Mutations in a nanobody designed against the toxin RelE

The target is the addiction module toxin RelE from Alphaproteobacteria.

Target sequence: MDEPSELHSVCELKSFRNAAFASGLDEQDISLIVDILSKNPQAGDVMQGTGGCRKLRFAKKGTGKSGGYRTITFYGGSDLPVFLLTVFGKSEKANLTKAERNKLAGLTKIITDSYRGRVVKVGTGT

Starting nanobody, numbered sequentially along its chain: QVQLQESGGGLEQAGDSLRLSCAASGLTPGLNVIGWFRQAPGKEREFVAYIIWNLDATYYTNSVKGRFTISRDNAKNTVYLQMNSLKPEDTAVYYCARAVRVGQFRRAEDYDYWGQGTQVTVSS

Computed backbone of the complex, before any changes:
């Protein structure tokens, strides 16, 4: 009865953790992001050109930076963890460049290929 | 052939640190998820943490987050579980396991291969 069976696994990539700490976020901030996504893994808006990544806005209380933060996530399906890929402050950058979006698309492809296998998508019966 | 061998268990006092190792062989290209579970006497095996090898992505159960760290060493094909600030409640046999199927990786049935286990005992 106390098992949170509807909560979703939220995996933190090293790139996410490095970006979070570089932006001044701490473990408590990361825990809040994780809690949001474990309850709503599809939170945020889909970003074009990224292979299905989403941008989730959040604000840190008492921050010296103007504006909030943007967490970049990937939800590949109900049978997979949601992945925290990176994070940045709005004062740090307003938007991702095309090159950054292409890197995200590459990363989502690596995740998808690692989990589901490219061979299965080819449709051979063997 | 996939084989998993845990080591590093022992008897510790509360507040101490201990590092467990999981030597893995037969890892394949692509997805390799290595998890740690623990089983206290009379209890079910419970999830502790996992690492997705090729992504260096981690997840921890709440009771160990901030105290335990899972990491990998590519050169040694080894996963570590660093256990700091040990409590008597951490007393258990610790198992490493490998998943090759998609899943949330928090349940024992998500894992296909298991080590023999290593005993960790924490006295107050």
């Amino acid at each position: 009865m106390d098992e949170p069976s509807e909560l979703h696994s939220v995996c933190e990539l090293k790139s996410f953790r490095n970006a979070a700490f570089a932006s001044g976020l701490d473990e408590q901030d990361i825990s809040l992001i994780v809690d949001i996504l474990s309850k709503n893994p599809q939170a945020g808006d889909v970003m074009q050109g990224t292979g299905g990544c989403r941008k989730l806005r959040f604000a840190k209380k008492g921050t010296g930076k103007s504006g909030g933060y943007r967490t970049i996530t990937f939800y590949g399906g109900s049978d997979l963890p949601v992945f925290l890929l990176t994070v940045f402050g709005k004062s740090e950058k307003a938007n991702l460049t095309k090159a950054e979006r292409n890197k995200l698309a590459g990363l989502t492809k690596i995740i998808t290929d690692s989990y589901r296998g490219r061979v299965v998508k080819v449709g051979t019966g063997t | 052939q996939v084989q998993l061998q845990e080591s590093g268990g022992g008897l510790e006092q509360a507040g101490d640190s201990l590092r467990l190792s999981c030597a893995a062989s037969g890892l394949t290209p692509g997805l390799n998820v290595i998890g740690w579970f623990r089983q206290a006497p009379g209890k079910e095996r419970e999830f502790v943490a996992y690492i997705i090898w090729n992504l260096d992505a981690t997840y921890y159960t709440n009771s160990v987050k901030g105290r335990f760290t899972i990491s990998r060493d590519n050169a040694k094909n080894t996963v570590y579980l660093q256990m700091n600030s040990l409590k008597p409640e951490d007393t258990a046999v610790y198992y490493c396991a490998r998943a090759v199927r998609v899943g949330q990786f928090r349940r024992a049935e998500d894992y296909d291969y298991w080590g023999q286990g290593t005993q960790v005992t924490v006295s107050s």

All structures and outcomes described here are computed, and none rests on a binding measurement.

Under I52M/Y59I/Q104M, the interface is predicted to become far weaker than in the starting nanobody, which serves as the working design. Originally, CDR2 Ile52 rests on target Phe83 and Tyr115, and CDR2 Tyr59 on target Ser9 and Val10. CDR3 Gln104 hydrogen-bonds to the target backbone at Ser9, Ser78 and Leu80. Methionine lacks that amide, which may help explain why no reliable pose emerges.

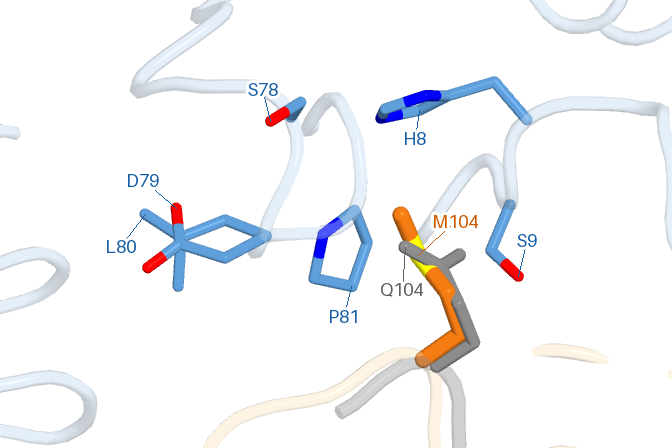
Q104M near target Ser9, Ser78 and Leu80, with the old side chain gray, the new one orange and target residues blue. Dashes in these pictures mark polar contacts in a single prediction; the description keeps to bonds found in a majority of the models.

Per the model, Y50E/I52D/Y59D probably impairs recognition severely, leaving the binding geometry unresolved. The original CDR2 side chains cover target Ser9, Val10, Cys11, Phe83 and Tyr115. Burying carboxylates against this largely nonpolar surface is likely to be costly.

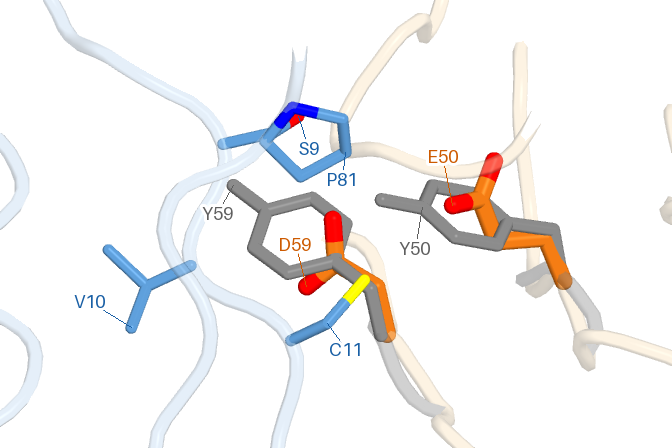
Y59D and Y50E, overlaid on the earlier pose, near target Ser9, Val10 and Cys11.

When L55W/A57S/R106L is introduced, predicted binding is greatly weakened. In the working design, CDR2 Leu55 and Ala57 meet hydrophobic target Phe83, Ile111 and Leu13, while CDR3 Arg106 hydrogen-bonds to target Leu7 and Ser9. Crowding, added polarity or lost bonds could each contribute, but the mutant gives no dependable structure.

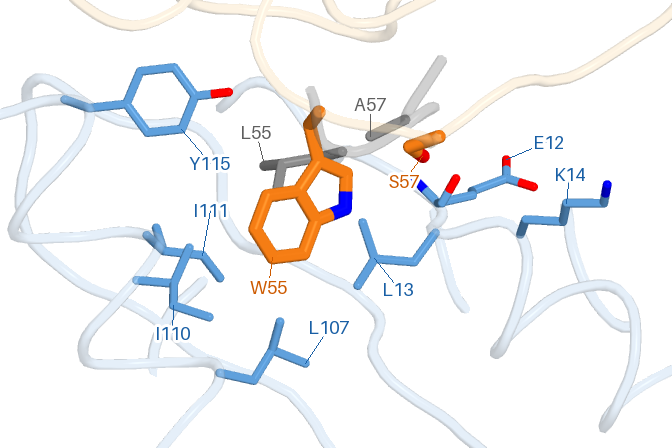
L55W and A57S near target Leu13, Leu107 and Ile111.

With L31N/A57H/T58K, the nanobody is expected to rank far below the working design and cannot be placed with confidence. Polar asparagine replaces CDR1 Leu31, which lies against target Ser114 and Tyr115, and histidine may be too large beside target Leu13. Binder Thr58 pairs with target Glu12 through the backbone, which says little about lysine's effect.

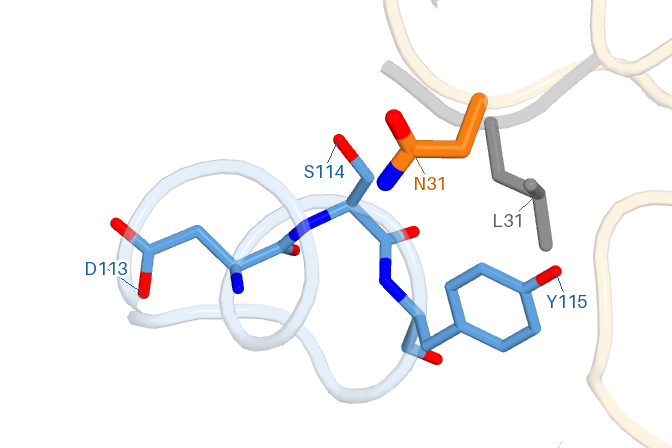
L31N, overlaid on the earlier pose, near target Ser114 and Tyr115.

For L31I/G103R/Q104R, modelled binding gets much worse, and no clear pose remains. Besides reshaping the CDR1 contact, the mutations put long cationic side chains where binder Gly103 pairs with the backbone of target Asp79 and binder Gln104 makes its hydrogen bonds. This close approach may leave too little room for them.

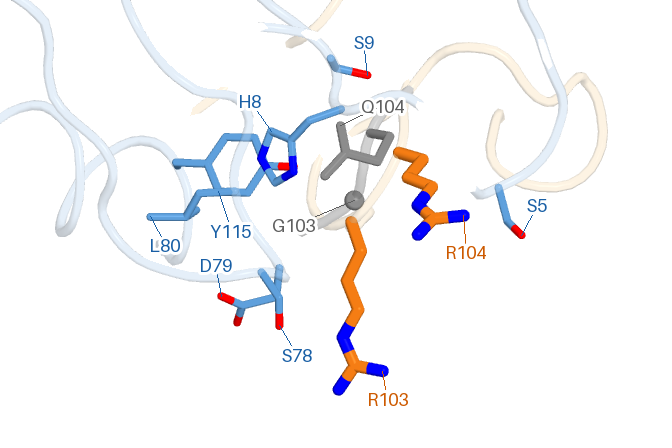
Q104R and G103R near target His8, Ser9 and Asp79.

Under A57V/T58L/Q104L, the computed interface becomes far weaker and its geometry uncertain. The CDR2 mutations add bulk beside target Glu12 and Leu13, while leucine at binder position 104 cannot reproduce the side-chain hydrogen bonds of glutamine.

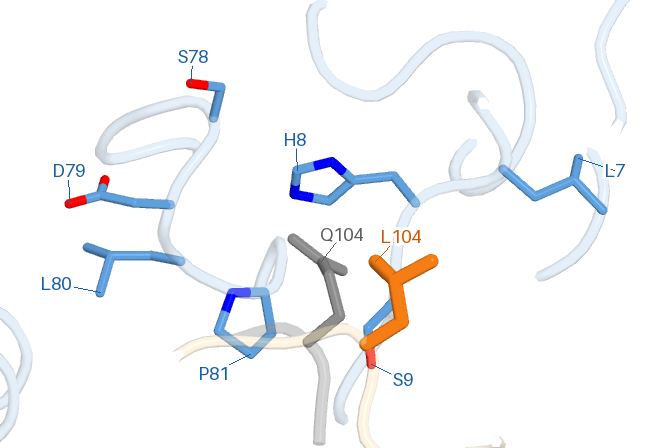
Q104L near target Ser9, Ser78 and Leu80.

Per the model, V33S/T58L/Q104N probably impairs recognition sharply. CDR1 Val33 has no persistent target contact, binder Thr58 bonds through its backbone, and asparagine shortens the amide side chain at 104 by one carbon. Without a trustworthy pose, the contacts cannot identify the cause.

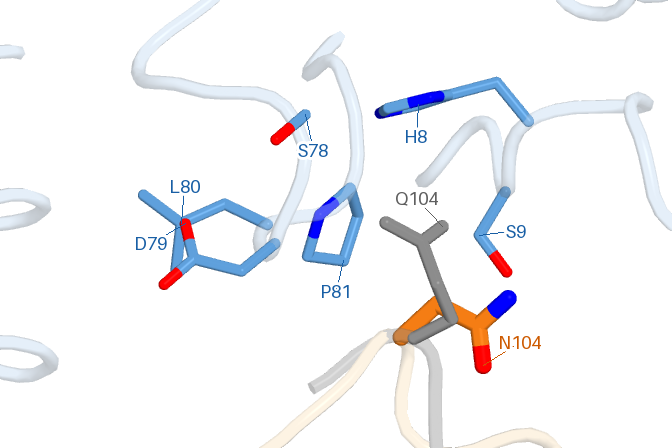
Q104N, overlaid on the earlier pose, near target Ser9, Ser78 and Leu80.

When Y59F/Q104N/R106P is introduced, predicted binding is greatly improved, and this becomes the working design. In a shifted pose, binder Asn104 hydrogen-bonds to target His8, Ser9 and Ser78 and pairs backbones with target Asp79. Binder Phe59 keeps the packing of tyrosine, whereas Pro106 gives up the bonds of arginine. Binder Val102 moves from target Tyr115 to Pro81, and binder Leu31 and Leu55 lose target Tyr115 and Phe83, respectively. Proline may stiffen CDR3 in a shape that suits the shorter amide. Q104N also occurs in the preceding design, so it does not guarantee a gain.

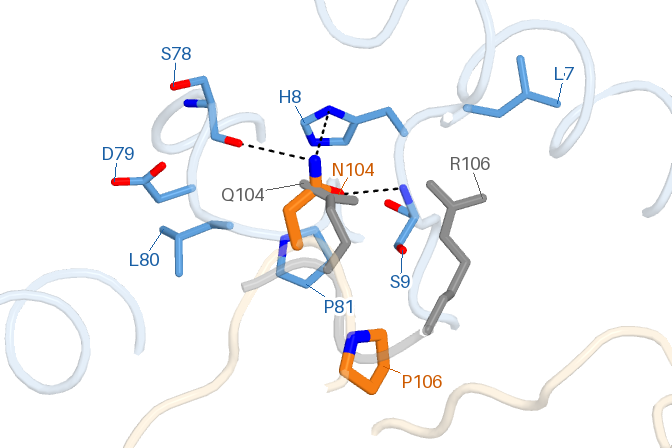
Q104N and R106P near target His8, Ser9, Ser78 and Asp79.

With L55V/V100T/F105Y, the nanobody likely ranks far below the working design in predicted binding. Binder Val55 trades target Ile111 for Leu107, and binder Thr100, like valine, only grazes target Ser114. CDR3 Tyr105 loses the contact that phenylalanine now makes with target Glu6. New packing by binder Ala57 on target Phe83 and binder Arg101 on target Tyr115 apparently fails to compensate.

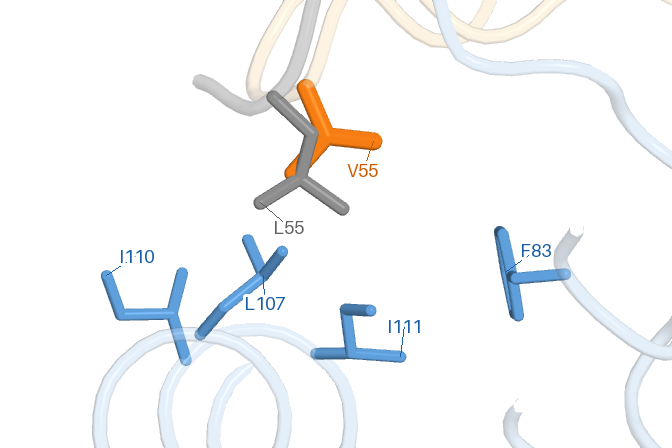
L55V near target Phe83, Leu107 and Ile111.

For P29S/F59Y/V100T, modelled binding gets much worse. Contacts at the mutated sites are unchanged, while binder Leu31 regains target Tyr115 and binder Val102 loses target Pro81. These small changes do not explain the drop, although removing Pro29 might loosen CDR1.

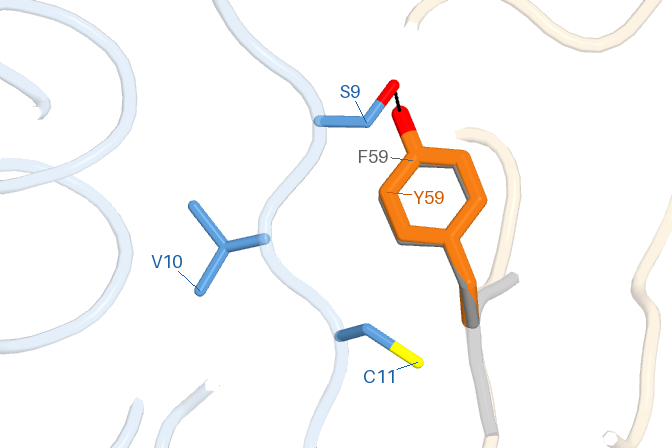
F59Y near target Ser9, Val10 and Cys11.

Under P29A/L31V/V102W, the interface is predicted to become weaker. Binder Ala29 stays out of contact, Val31 keeps its hold on target Ser114, and CDR3 Trp102 spreads from target Pro81 onto Leu80, Phe83, Ser114 and Tyr115. Binder Asn54 and Leu55 also gain contacts. The broader footprint thus brings no net benefit, perhaps because the CDR1 mutations or the bulky indole strain the loops.

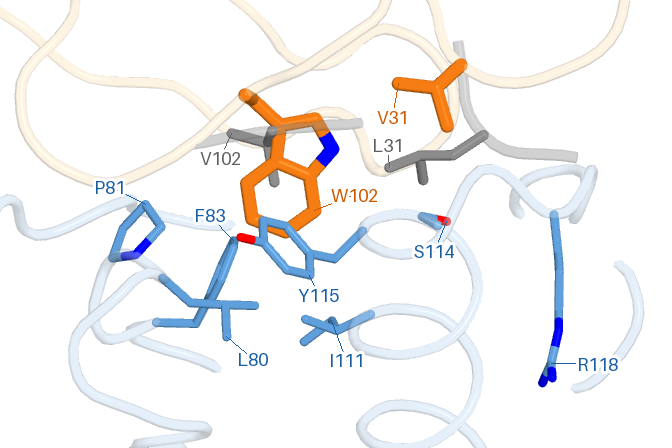
V102W and L31V near target Pro81, Phe83, Ser114 and Tyr115.

Per the model, A57R/T58I/F59W probably impairs recognition severely, and no credible pose is found. These CDR2 positions run along the target strand from Val10 to Leu13. Larger side chains may push the paired backbones apart, with arginine also bringing charge toward hydrophobic target Leu13.

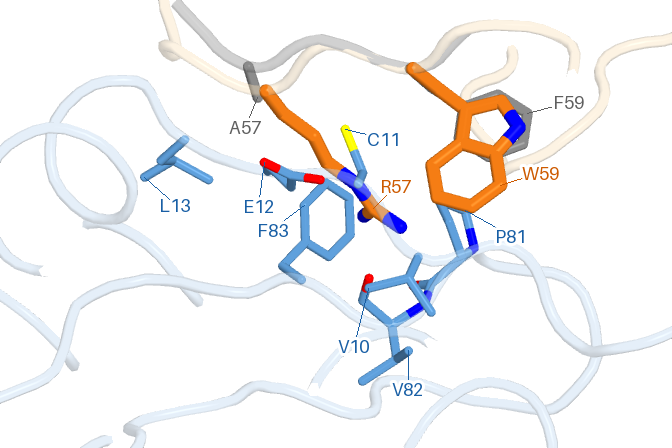
A57R and F59W, overlaid on the earlier pose, near target Val10, Glu12 and Leu13.

When V100R/V102P/N104D is introduced, predicted binding is greatly weakened. Binder Arg100 makes no lasting contact, and binder Pro102 touches target Tyr115 as well as Pro81. Binder Asp104 keeps its main-chain bonds but loses the side-chain bonds to target His8, Ser9 and Ser78. A carboxylate cannot donate hydrogen bonds and may also be repelled by target Asp79.

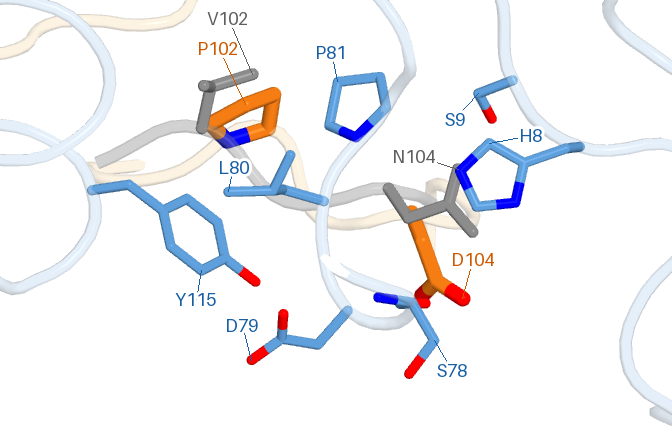
N104D and V102P near target His8, Ser78, Asp79 and Pro81.

With V33A/F59Y/V100E, the nanobody is expected to rank above the working design, and it takes over that role. Binder Tyr59 still covers target Ser9 and Val10, and neither Ala33 nor Glu100 steadily touches the target, so the benefit may be indirect. Binder Leu55 recovers target Phe83, while target Tyr115 gains packing from binder Arg101 and a hydrogen bond with the binder's Val102 backbone. In exchange, Val102 leaves target Pro81, and the binder's Asn104 side chain releases target His8 and Ser9.

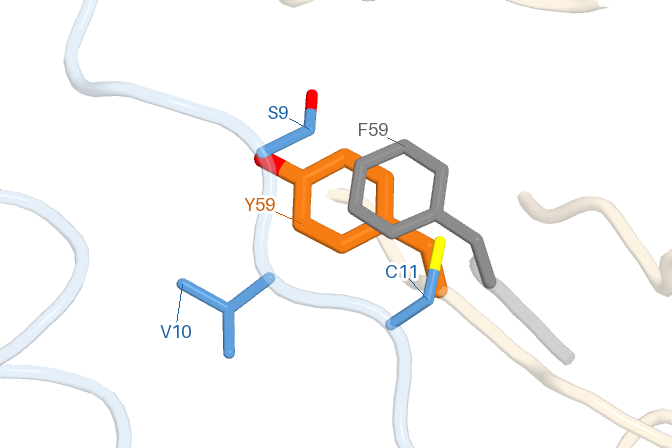
F59Y beside target Ser9, Val10 and Cys11.

For G30L/Y50F/G103D, modelled binding gets much worse. Binder Leu30 makes no stable contact, Phe50 still rests on target Cys11, and binder Asp103 only brushes target Asp79 and Pro81. Binder Asn104 regains side-chain bonds but loses its backbone pairing with target Ser9 and its packing on target Ser78. Replacing the flexible Gly103 may distort this part of CDR3.

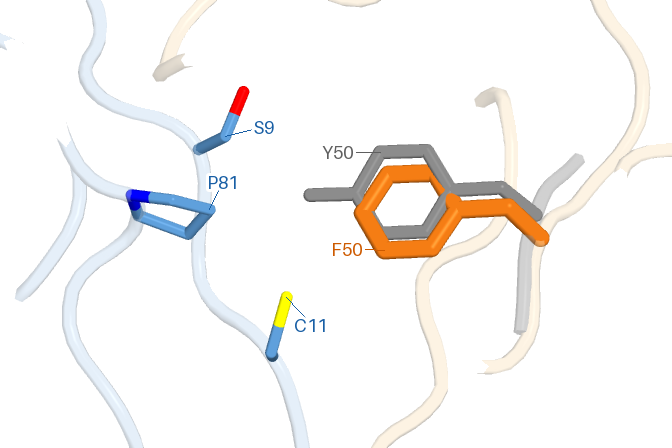
Y50F near target Ser9, Cys11 and Pro81.

Under A33V/R101K/N104D, the computed interface becomes far weaker. Binder Lys101 still lies against target Tyr115 but lacks arginine's bond to the target Ser114 backbone. Binder Asp104 loses target Asp79 and the hydrogen bond to target Ser78, again suggesting that an acid fits poorly here. The restored binder Val33 has no direct contact, though it may contribute.

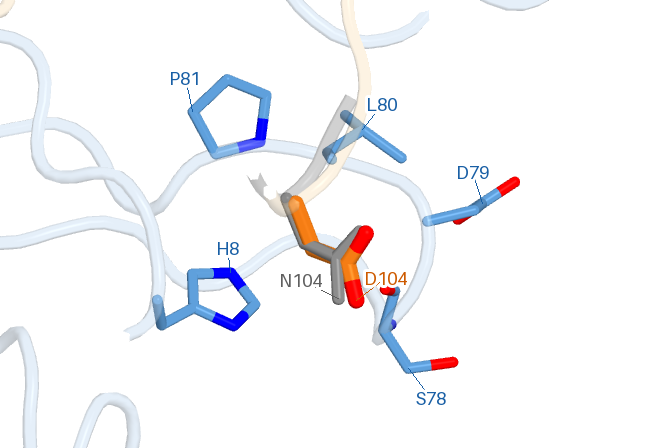
N104D near target His8, Ser78 and Asp79.

Per the model, L31I/Y50Q/F105L probably impairs recognition heavily, leaving the placement uncertain. The binder loses the aromatic rings that meet target Cys11 and Glu6, and a β-branched isoleucine may fit target Ser114 and Tyr115 less well than leucine.

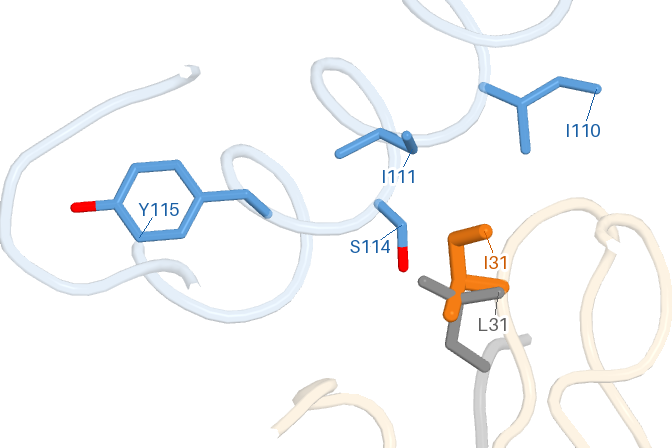
L31I near target Ile111, Ser114 and Tyr115.

When G30Y/T58R/G103T is introduced, predicted binding is greatly weakened. Binder Tyr30 adds packing on target Arg118 and Lys121, and binder Thr103 keeps only the glancing contacts of glycine. Binder Arg58 retains backbone pairing with target Glu12 but places its positive charge near target Lys14. That repulsion and the loss of both glycines are plausible costs.

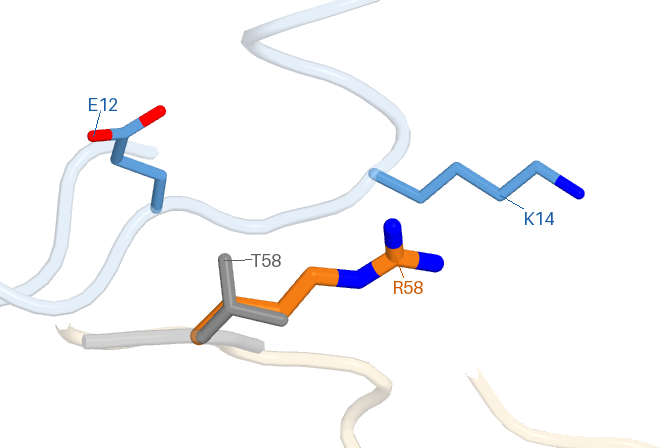
T58R near target Glu12 and Lys14.

The best design overall carries V33A/V100E/Q104N/R106P, with position 59 returned to tyrosine. It is predicted to bind far better than the start, through a confidently modelled interface.

Final sequence: QVQLQESGGGLEQAGDSLRLSCAASGLTPGLNAIGWFRQAPGKEREFVAYIIWNLDATYYTNSVKGRFTISRDNAKNTVYLQMNSLKPEDTAVYYCARAERVGNFPRAEDYDYWGQGTQVTVSS

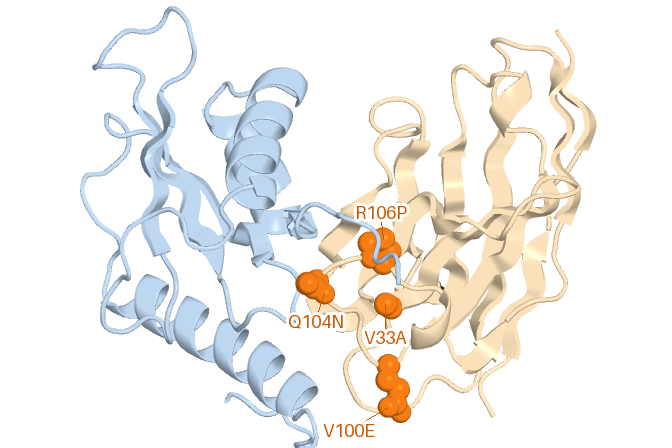
The final complex, with the target pale blue, the binder pale orange and side chains that differ from the start as orange spheres.

The predictions favor a binder whose CDR2 follows the target's strand, with the backbones of binder Asp56 and Thr58 bonded to target Lys14 and Glu12. Around them, they favor aromatic residues at binder positions 50 and 59, a small Ala57, and aliphatic Ile52 and Leu55 against the patch formed by target Phe83 and Ile111. Binder Leu31, Arg101 and the Val102 backbone hold the target helix at Ser114 and Tyr115. CDR3 does best with a flexible Gly103, a short neutral amide at 104 bridging the target loops at Ser9 and Asp79, then Phe105 and Pro106. Binder Ala33 and Glu100 may help indirectly. Because the mutations always come in groups, these preferences remain inferences. The predictions disfavor acids on the nonpolar patch or beside target Asp79, bulk at binder positions 57 and 103, and positive charge near target Lys14.